Antibody Fv design against a Spirosoma carrier domain-containing protein

The target was a carrier domain-containing protein from Spirosoma: MTNYERAFQKLQQFLSRTFTLPYSTIAAYQQLQGTLGLSEWEFTEAVVVLETHFGVVLPDEALTPRLTVGELCTLVSQQAGIPNR

The starting Fv, numbered sequentially along each chain, was: VH: QVQLPESGPRLVKPSETLSLTCSVSGESISSSINYWTWIRQHPGKGLEWIGNIDDDGDADYSPSLKTRLTISIDTSKNQFYLRLNSATAADTAVYYCARGGLRLYDDEFLYYGMDVWGQGTTVTVSS VL: DIVMTQSPLSLPVTPGEPASISCRSSQSLLDSNGYNYLDWYLQKPGQSPQLLIYLASNRFSGVPDRFSGSGSGTYFTLKISRVEAEDVGVYYCMQGYRLLLTFGQGTKVEIK

The predicted pose of the binder on its target:
Amino acid sequence: MTNYERAFQKLQQFLSRTFTLPYSTIAAYQQLQGTLGLSEWEFTEAVVVLETHFGVVLPDEALTPRLTVGELCTLVSQQAGIPNR
Amino acid sequence: QVQLPESGPRLVKPSETLSLTCSVSGESISSSINYWTWIRQHPGKGLEWIGNIDDDGDADYSPSLKTRLTISIDTSKNQFYLRLNSATAADTAVYYCARGGLRLYDDEFLYYGMDVWGQGTTVTVSS
Amino acid sequence: DIVMTQSPLSLPVTPGEPASISCRSSQSLLDSNGYNYLDWYLQKPGQSPQLLIYLASNRFSGVPDRFSGSGSGTYFTLKISRVEAEDVGVYYCMQGYRLLLTFGQGTKVEIK
């Protein structure tokens, strides 16, 4: 799997556990705090889960309230491609 | 062709640990979003979900078995495992491993159910 | 826990005739995207279960057109338009909506 696909996987798993929906279908266009309904706290937790898994720190200015699944996974993938973060 | 043969002892004594291995062939255990699953079937009864594990080692367990159950994974061996401590006669069953998961299609992960099953292995817990 | 209840539990059939099996869930299996997390499995005599239908109505690859699934929310139906001898076995519904994953009790389909 690519880093994008791995980030997507980890986000889906987080969402499944947060909403107790083990096989939740998600799409890249869905907004985390919009369509998917994450609270600010749950969104922050999702970001921390991804940062911890990939050993990265995402830029705060990119973590907007309208961020989609695909955009978050792209951010993670881009940061994971930077060896000395 | 993906296959999931189960292996392990067929007879387990009460109070001992029931240990099973599922060997994944035909794909890497890490190649997709898969929930590697254990399911059992008591003699003459229906199917019971036991638990699952992803390739990072994060497991979910049936609440009735959770205190005795460990599911683990070794991605380098392409295997995942079932360990059930303090076995009793009530644990006598056919044990299946299965692949549940999601597939990426047009920027969407879609649920496909448990689309591959092992052949099953019968474990008897008896003195 | 989501309880899955199948009806009937035993279904004697005549080859060439239709068959229908129902499955009720104690909670809705419908998500906000419109997917119903309900699968149907067949366990033929002496075999492992095999997937027939996923997400309530999608036939799994290689499953004959005579099998169809329908329903939404809490009530689901598996239909076999013309039963064949190879269709005998135990049919299970399963919900994939919430942990603990749960199966129905099974419906044994056998030739009269």

All structures and binding outcomes described here were computed predictions rather than measurements.

Round 1 combined heavy Ile33→Asn/Leu110→Ile with light Gly96→Ala. Ile33 in CDR-H1 had rested on target Gln9, while Leu110 in CDR-H3 grazed Thr25 and Gly96 in CDR-L3 grazed Pro22 and Tyr23. The calculation favored the set, which was kept. Asn33 loosened the Gln9 contact, but Ile110 settled against Thr25 and Ala96 against Tyr23. Closer packing on this target loop may explain the gain.

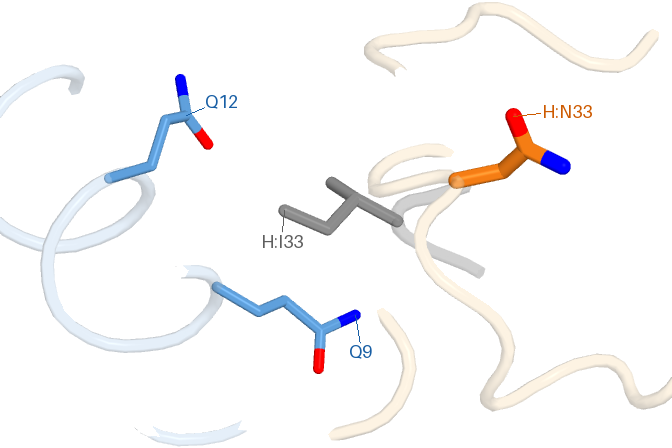
Heavy Ile33→Asn near target Gln9 and Gln12, with the old side chain gray, the new one orange and target residues blue. Throughout, dashed lines are the polar contacts of just the one model drawn; a bond that most other predictions lack is treated as absent in the text.

Round 2 tried heavy Tyr111→His with light Tyr35→Gln/Arg98→Thr. Tyr111 had contacted target Tyr23 and Thr25, Tyr35 had leaned on Thr25, and Arg98 had hydrogen-bonded to the Thr20 backbone. The variant was strongly disfavored by the calculation and dropped. No reliable binding mode emerged, perhaps because shrinking these side chains together left the loop poorly supported.

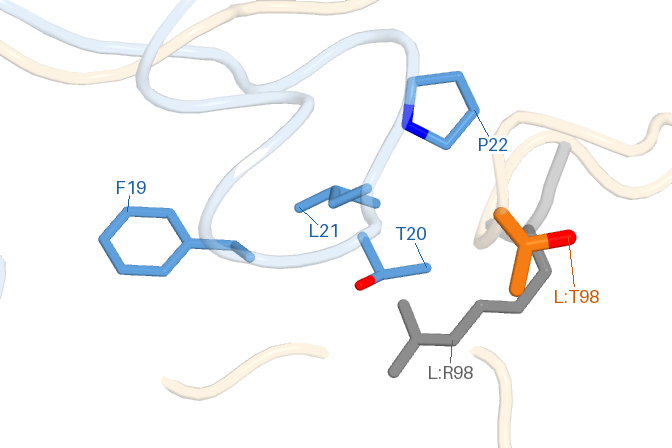
Light Arg98→Thr beside target Phe19, Thr20, Leu21 and Pro22.

Round 3 made a single mutation in CDR-H3, heavy Leu104→Phe, where leucine had packed against Glu5 and Phe8 of the target helix. It was predicted to be beneficial and was carried forward. Phenylalanine retained those contacts and reached Tyr4, suggesting that a broad ring covered this aromatic patch better.

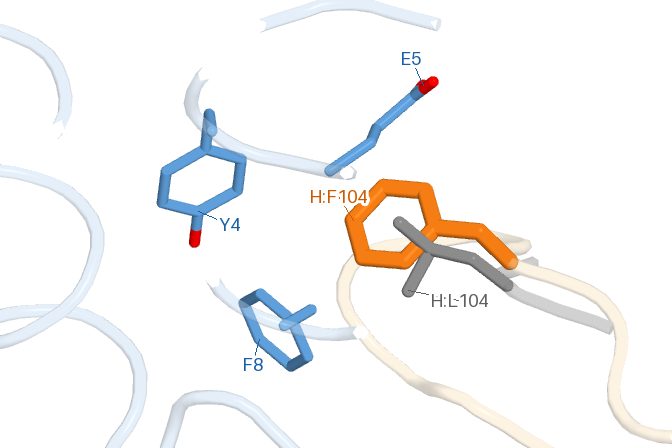
Heavy Leu104→Phe with target Tyr4, Glu5 and Phe8.

Round 4 introduced heavy Asp107→Glu/Glu108→Asp/Ile110→Leu. Asp107 had hydrogen-bonded to target Tyr4 and paired backbones with Ala28, while Glu108 lay against Ala27 and Ile110 against Thr25. The set was predicted to be highly deleterious and was discarded. The model could not place the antibody with confidence. Since charge was conserved, side-chain length and shape may matter in this stretch of CDR-H3.

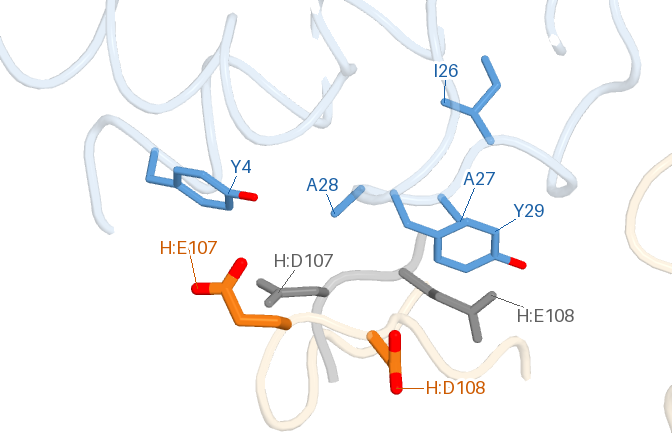
Heavy Asp107→Glu/Glu108→Asp near target Tyr4, Ile26, Ala27, Ala28 and Tyr29.

Round 5 paired heavy Asp58→Trp/Asp107→Tyr with light Ala96→Leu. Asp58 in CDR-H2 had only brushed target Arg17, Asp107 had linked Tyr4 and Ala28, and Ala96 had sat against Tyr23. The calculation heavily disfavored this variant, and it was set aside. Its placement was uncertain. Each replacement added bulk, so crowding was plausible, as was a cost from losing the acidic groups.

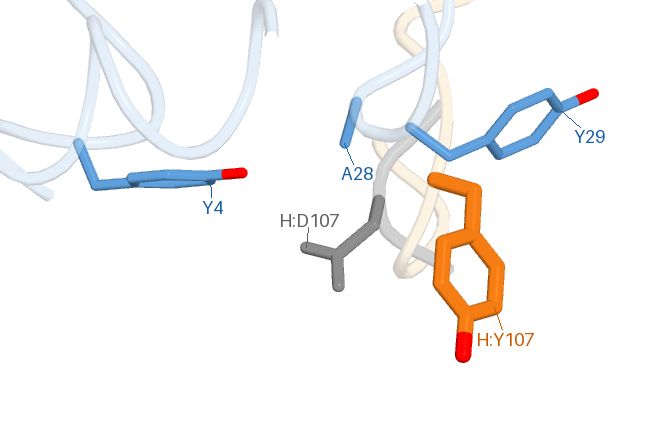
Heavy Asp107→Tyr beside target Tyr4, Ala28 and Tyr29.

In round 6 the mutations were heavy Phe104→Leu/Asp107→Gly/Glu108→Ser. Phe104 had covered target Tyr4, Glu5 and Phe8, Asp107 had bonded to Tyr4 and Ala28, and Glu108 had touched Ala27. Predicted to be strongly deleterious, the set was not kept. Ser108 still met Ala27, but Leu104 merely grazed Glu5 and Gly107 lost the hydrogen bonds. CDR-H3 had apparently released much of its hold around Tyr4.

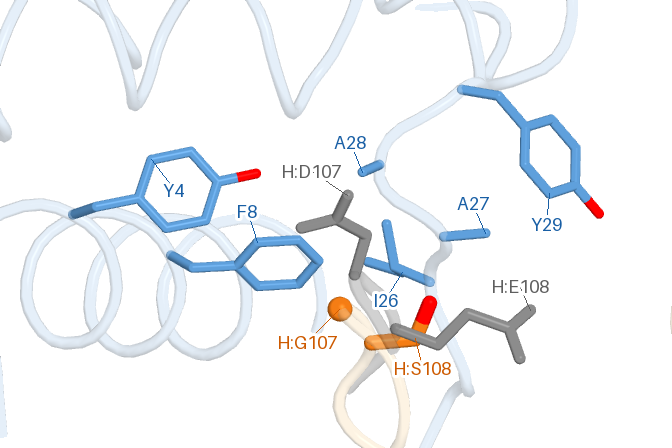
Heavy Asp107→Gly/Glu108→Ser near target Tyr4, Phe8 and Ile26 through Tyr29.

Round 7 tested heavy Ser32→Thr/Phe109→Gln with light Leu99→Phe. Ser32 had skimmed target Met1 and Gln9, and Leu99 had rested on Pro22. Phe109 had packed against Phe8, Gln9 and Gln12 and formed a backbone hydrogen bond with Ile26. The combination was predicted to be neutral, so the best design so far stood. Gln109 preserved the Phe8 contact and backbone bond, Phe99 stayed on Pro22, and Thr32 remained peripheral. Position 109 evidently did not require a ring.

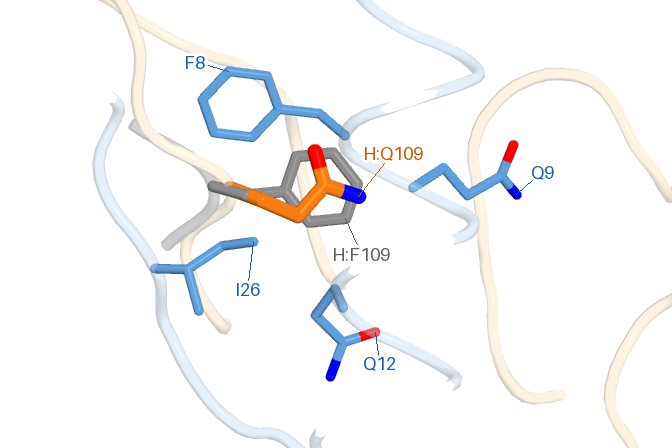
Heavy Phe109→Gln with target Phe8, Gln9, Gln12 and Ile26.

Round 8 combined heavy Gly101→Tyr with light Tyr97→Phe. Gly101 in CDR-H3 had lightly touched target Tyr23, and Tyr97 in CDR-L3 had packed on Leu21. The pair was strongly disfavored and left behind. The antibody shifted, bringing Phe97 against Pro22, Tyr23 and Thr25, while Tyr101 found no lasting partner and heavy Leu102 left Gln12 and Tyr23. A ring in place of glycine may have distorted the loop.

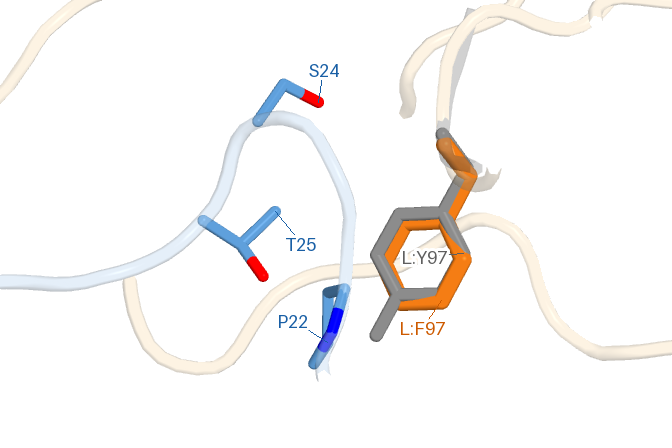
Light Tyr97→Phe near target Pro22, Ser24 and Thr25, with the earlier binder superimposed.

Round 9 made heavy Tyr35→Ile/Phe109→Leu. Tyr35 in CDR-H1 had packed against target Tyr23, and Phe109 had lain along Phe8, Gln9 and Gln12. The calculation favored the pair, giving a new best design so far. Ile35 still met Tyr23, and Leu109 kept Phe8, Gln12 and the Ile26 backbone bond. The smaller aliphatic groups may have fitted more easily, but the contacts did not explain the gain.

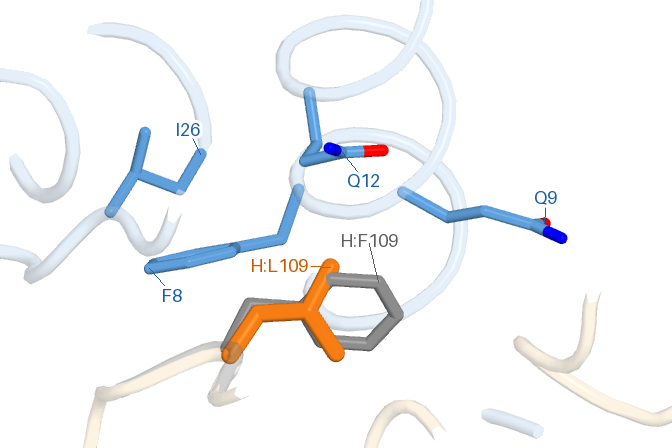
Heavy Phe109→Leu with target Phe8, Gln9, Gln12 and Ile26.

Round 10 joined heavy Ile35→Gly/Glu108→Val to light Tyr37→Ile. Ile35 had touched target Tyr23 and Glu108 had touched Ala27, while Tyr37 in CDR-L1 packed on Tyr23 and hydrogen-bonded to Thr25. The predicted effect was highly deleterious, and none was retained. In a shifted complex, Val108 kept Ala27, but Gly35 lost contact and Ile37 reached only Ser24. Weaker support for Tyr23 and Thr25 was a likely cause.

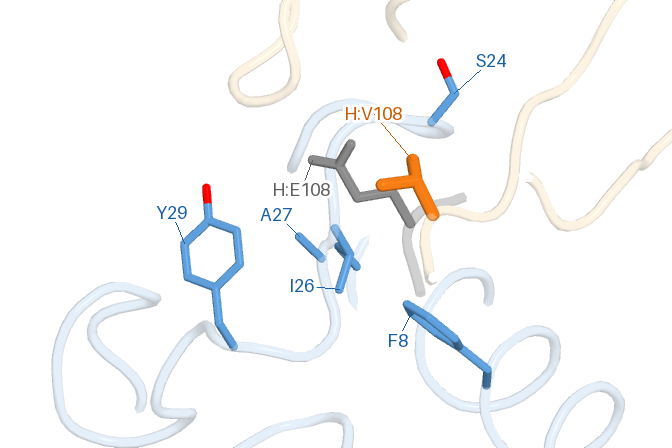
Heavy Glu108→Val near target Phe8, Ser24, Ile26, Ala27 and Tyr29.

Round 11 tried heavy Asp54→Arg/Asp60→Ser with light Asp31→Glu. In CDR-H2, Asp54 had grazed target Gln13 and Arg17, and Asp60 had formed a salt bridge with Arg17. Asp31 in CDR-L1 had lacked a consistent partner. This set was predicted to be beneficial and was adopted. Arg54 hydrogen-bonded to Gln12 and Ser16 and lay against Gln13, while Ser60 hydrogen-bonded to Arg17. Glu31 reached Leu21 and bonded to Ser24. The longer side chains seemed to span gaps that aspartate could not.

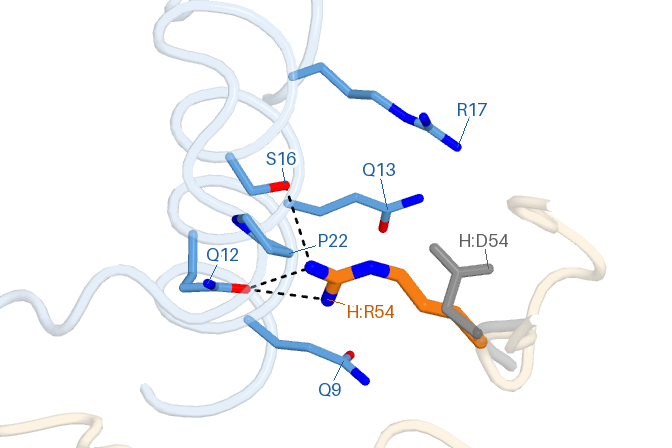
Heavy Asp54→Arg near target Gln9, Gln12, Gln13, Ser16, Arg17 and Pro22.

Round 12 tested heavy Arg54→Asp alone, replacing the residue that had engaged target Gln12, Gln13 and Ser16. The calculation strongly disfavored the reversal, so arginine stayed. Asp54 formed a salt bridge with Arg17, but the bonds to Gln12 and Ser16 disappeared, as did those from heavy Asp56 and Asp58 to Gln13. Arginine probably supported a wider polar network and may have eased repulsion within this acidic CDR.

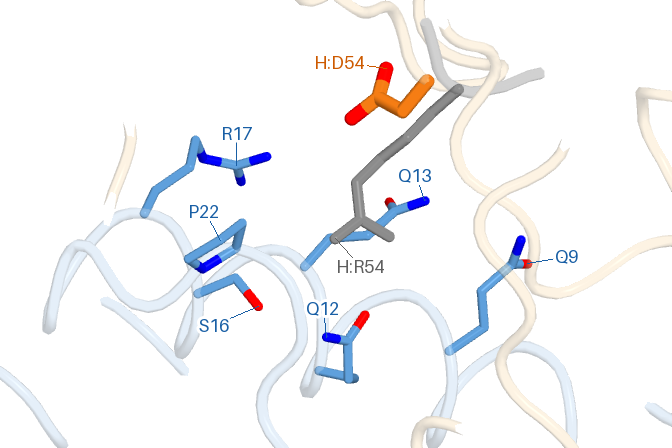
Heavy Arg54→Asp near target Gln9, Gln12, Gln13, Ser16, Arg17 and Pro22.

Round 13 combined heavy Glu108→Leu with light Tyr37→Met/Ala96→Leu. Glu108 had contacted target Thr25 and Ala27, Tyr37 had spanned Tyr23 through Thr25, and Ala96 had abutted Tyr23. The variant was predicted to be severely deleterious and was dropped. No dependable complex was modelled. Methionine lacks the hydroxyl likely needed to bond with Thr25, and leucine may have crowded Tyr23.

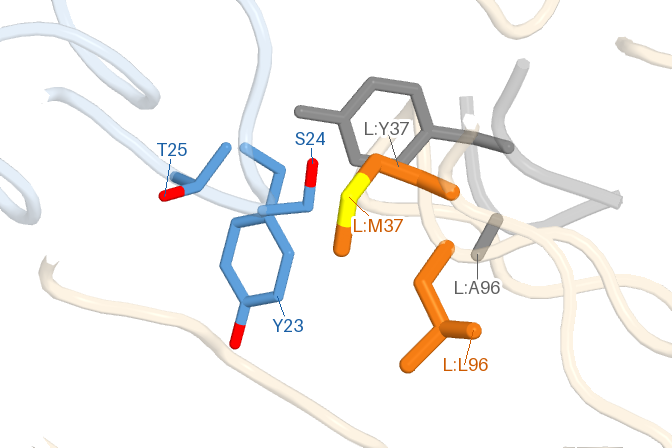
Light Tyr37→Met/Ala96→Leu beside target Tyr23, Ser24 and Thr25.

Round 14 introduced heavy Ser32→Leu with light Glu31→Lys/Leu101→Arg. The Ser32 backbone had bonded to target Gln9, Glu31 had met Leu21 and Ser24, and Leu101 in CDR-L3 had packed on Tyr23. Strongly disfavored by the calculation, these mutations were discarded. The binding mode was unresolved. Lysine cannot accept a hydrogen bond as glutamate does, and arginine may have put a charge into the packing around Tyr23.

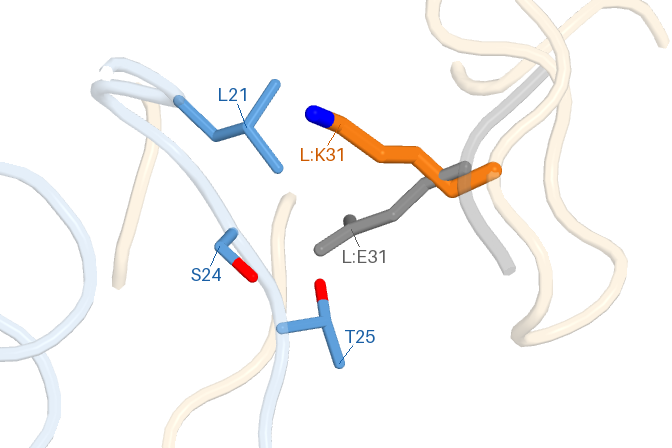
Light Glu31→Lys superimposed beside target Leu21, Ser24 and Thr25.

Round 15 made light Glu31→Thr/Tyr37→Val. Glu31 had hydrogen-bonded to target Ser24 and touched Leu21, while Tyr37 had packed on Tyr23 and Ser24 and bonded to Thr25. The pair was predicted to be highly deleterious and was not adopted. Neither new residue stayed in contact with the target, presumably because both were too short.

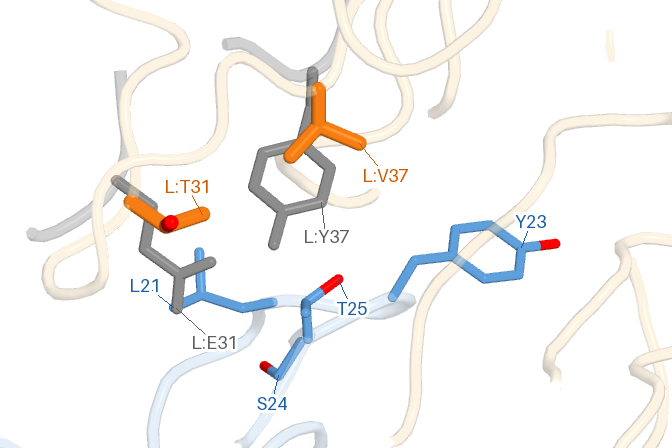
Light Glu31→Thr/Tyr37→Val near target Leu21, Tyr23, Ser24 and Thr25.

The best design overall came from round 11 and carried heavy Ile33→Asn/Tyr35→Ile/Asp54→Arg/Asp60→Ser/Leu104→Phe/Phe109→Leu/Leu110→Ile and light Asp31→Glu/Gly96→Ala. The calculation favored it over the start by a wide margin and modelled its interface confidently.

Its sequence was: VH: QVQLPESGPRLVKPSETLSLTCSVSGESISSSNNIWTWIRQHPGKGLEWIGNIRDDGDASYSPSLKTRLTISIDTSKNQFYLRLNSATAADTAVYYCARGGLRFYDDELIYYGMDVWGQGTTVTVSS VL: DIVMTQSPLSLPVTPGEPASISCRSSQSLLESNGYNYLDWYLQKPGQSPQLLIYLASNRFSGVPDRFSGSGSGTYFTLKISRVEAEDVGVYYCMQAYRLLLTFGQGTKVEIK

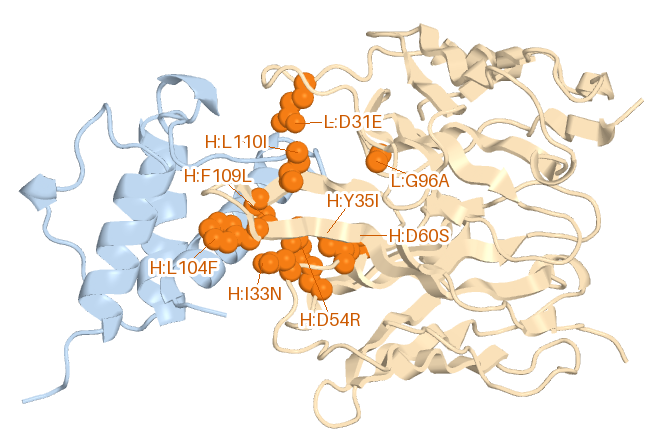
The final complex, with the target pale blue, the binder pale orange and the side chains that differ from the start as orange spheres.

Along the target helix, the predictions favored an aromatic ring at heavy 104 over Tyr4, Glu5 and Phe8, and arginine at heavy 54 reaching Gln12 and Ser16. Only these preferences were tested singly. Heavy Asp55, Asp56 and Asp58 complemented target Arg6, Lys10 and Arg17. Heavy Asp107 and Leu109 paired with the target backbone at Ala28 and Ile26, although position 109 tolerated varied side chains.

On the target loop, the favored design surrounded Tyr23 with heavy Ile35 and Tyr111 and light Tyr37, Ala96 and Leu101. It also used light Arg98, Glu31 and Tyr37 for hydrogen bonds to Thr20, Ser24 and Thr25. The predictions disfavored combinations that shortened these polar side chains, replaced heavy Asp107 or Glu108, or put bulk or charge beside Tyr23 at heavy 101, light 96 or light 101.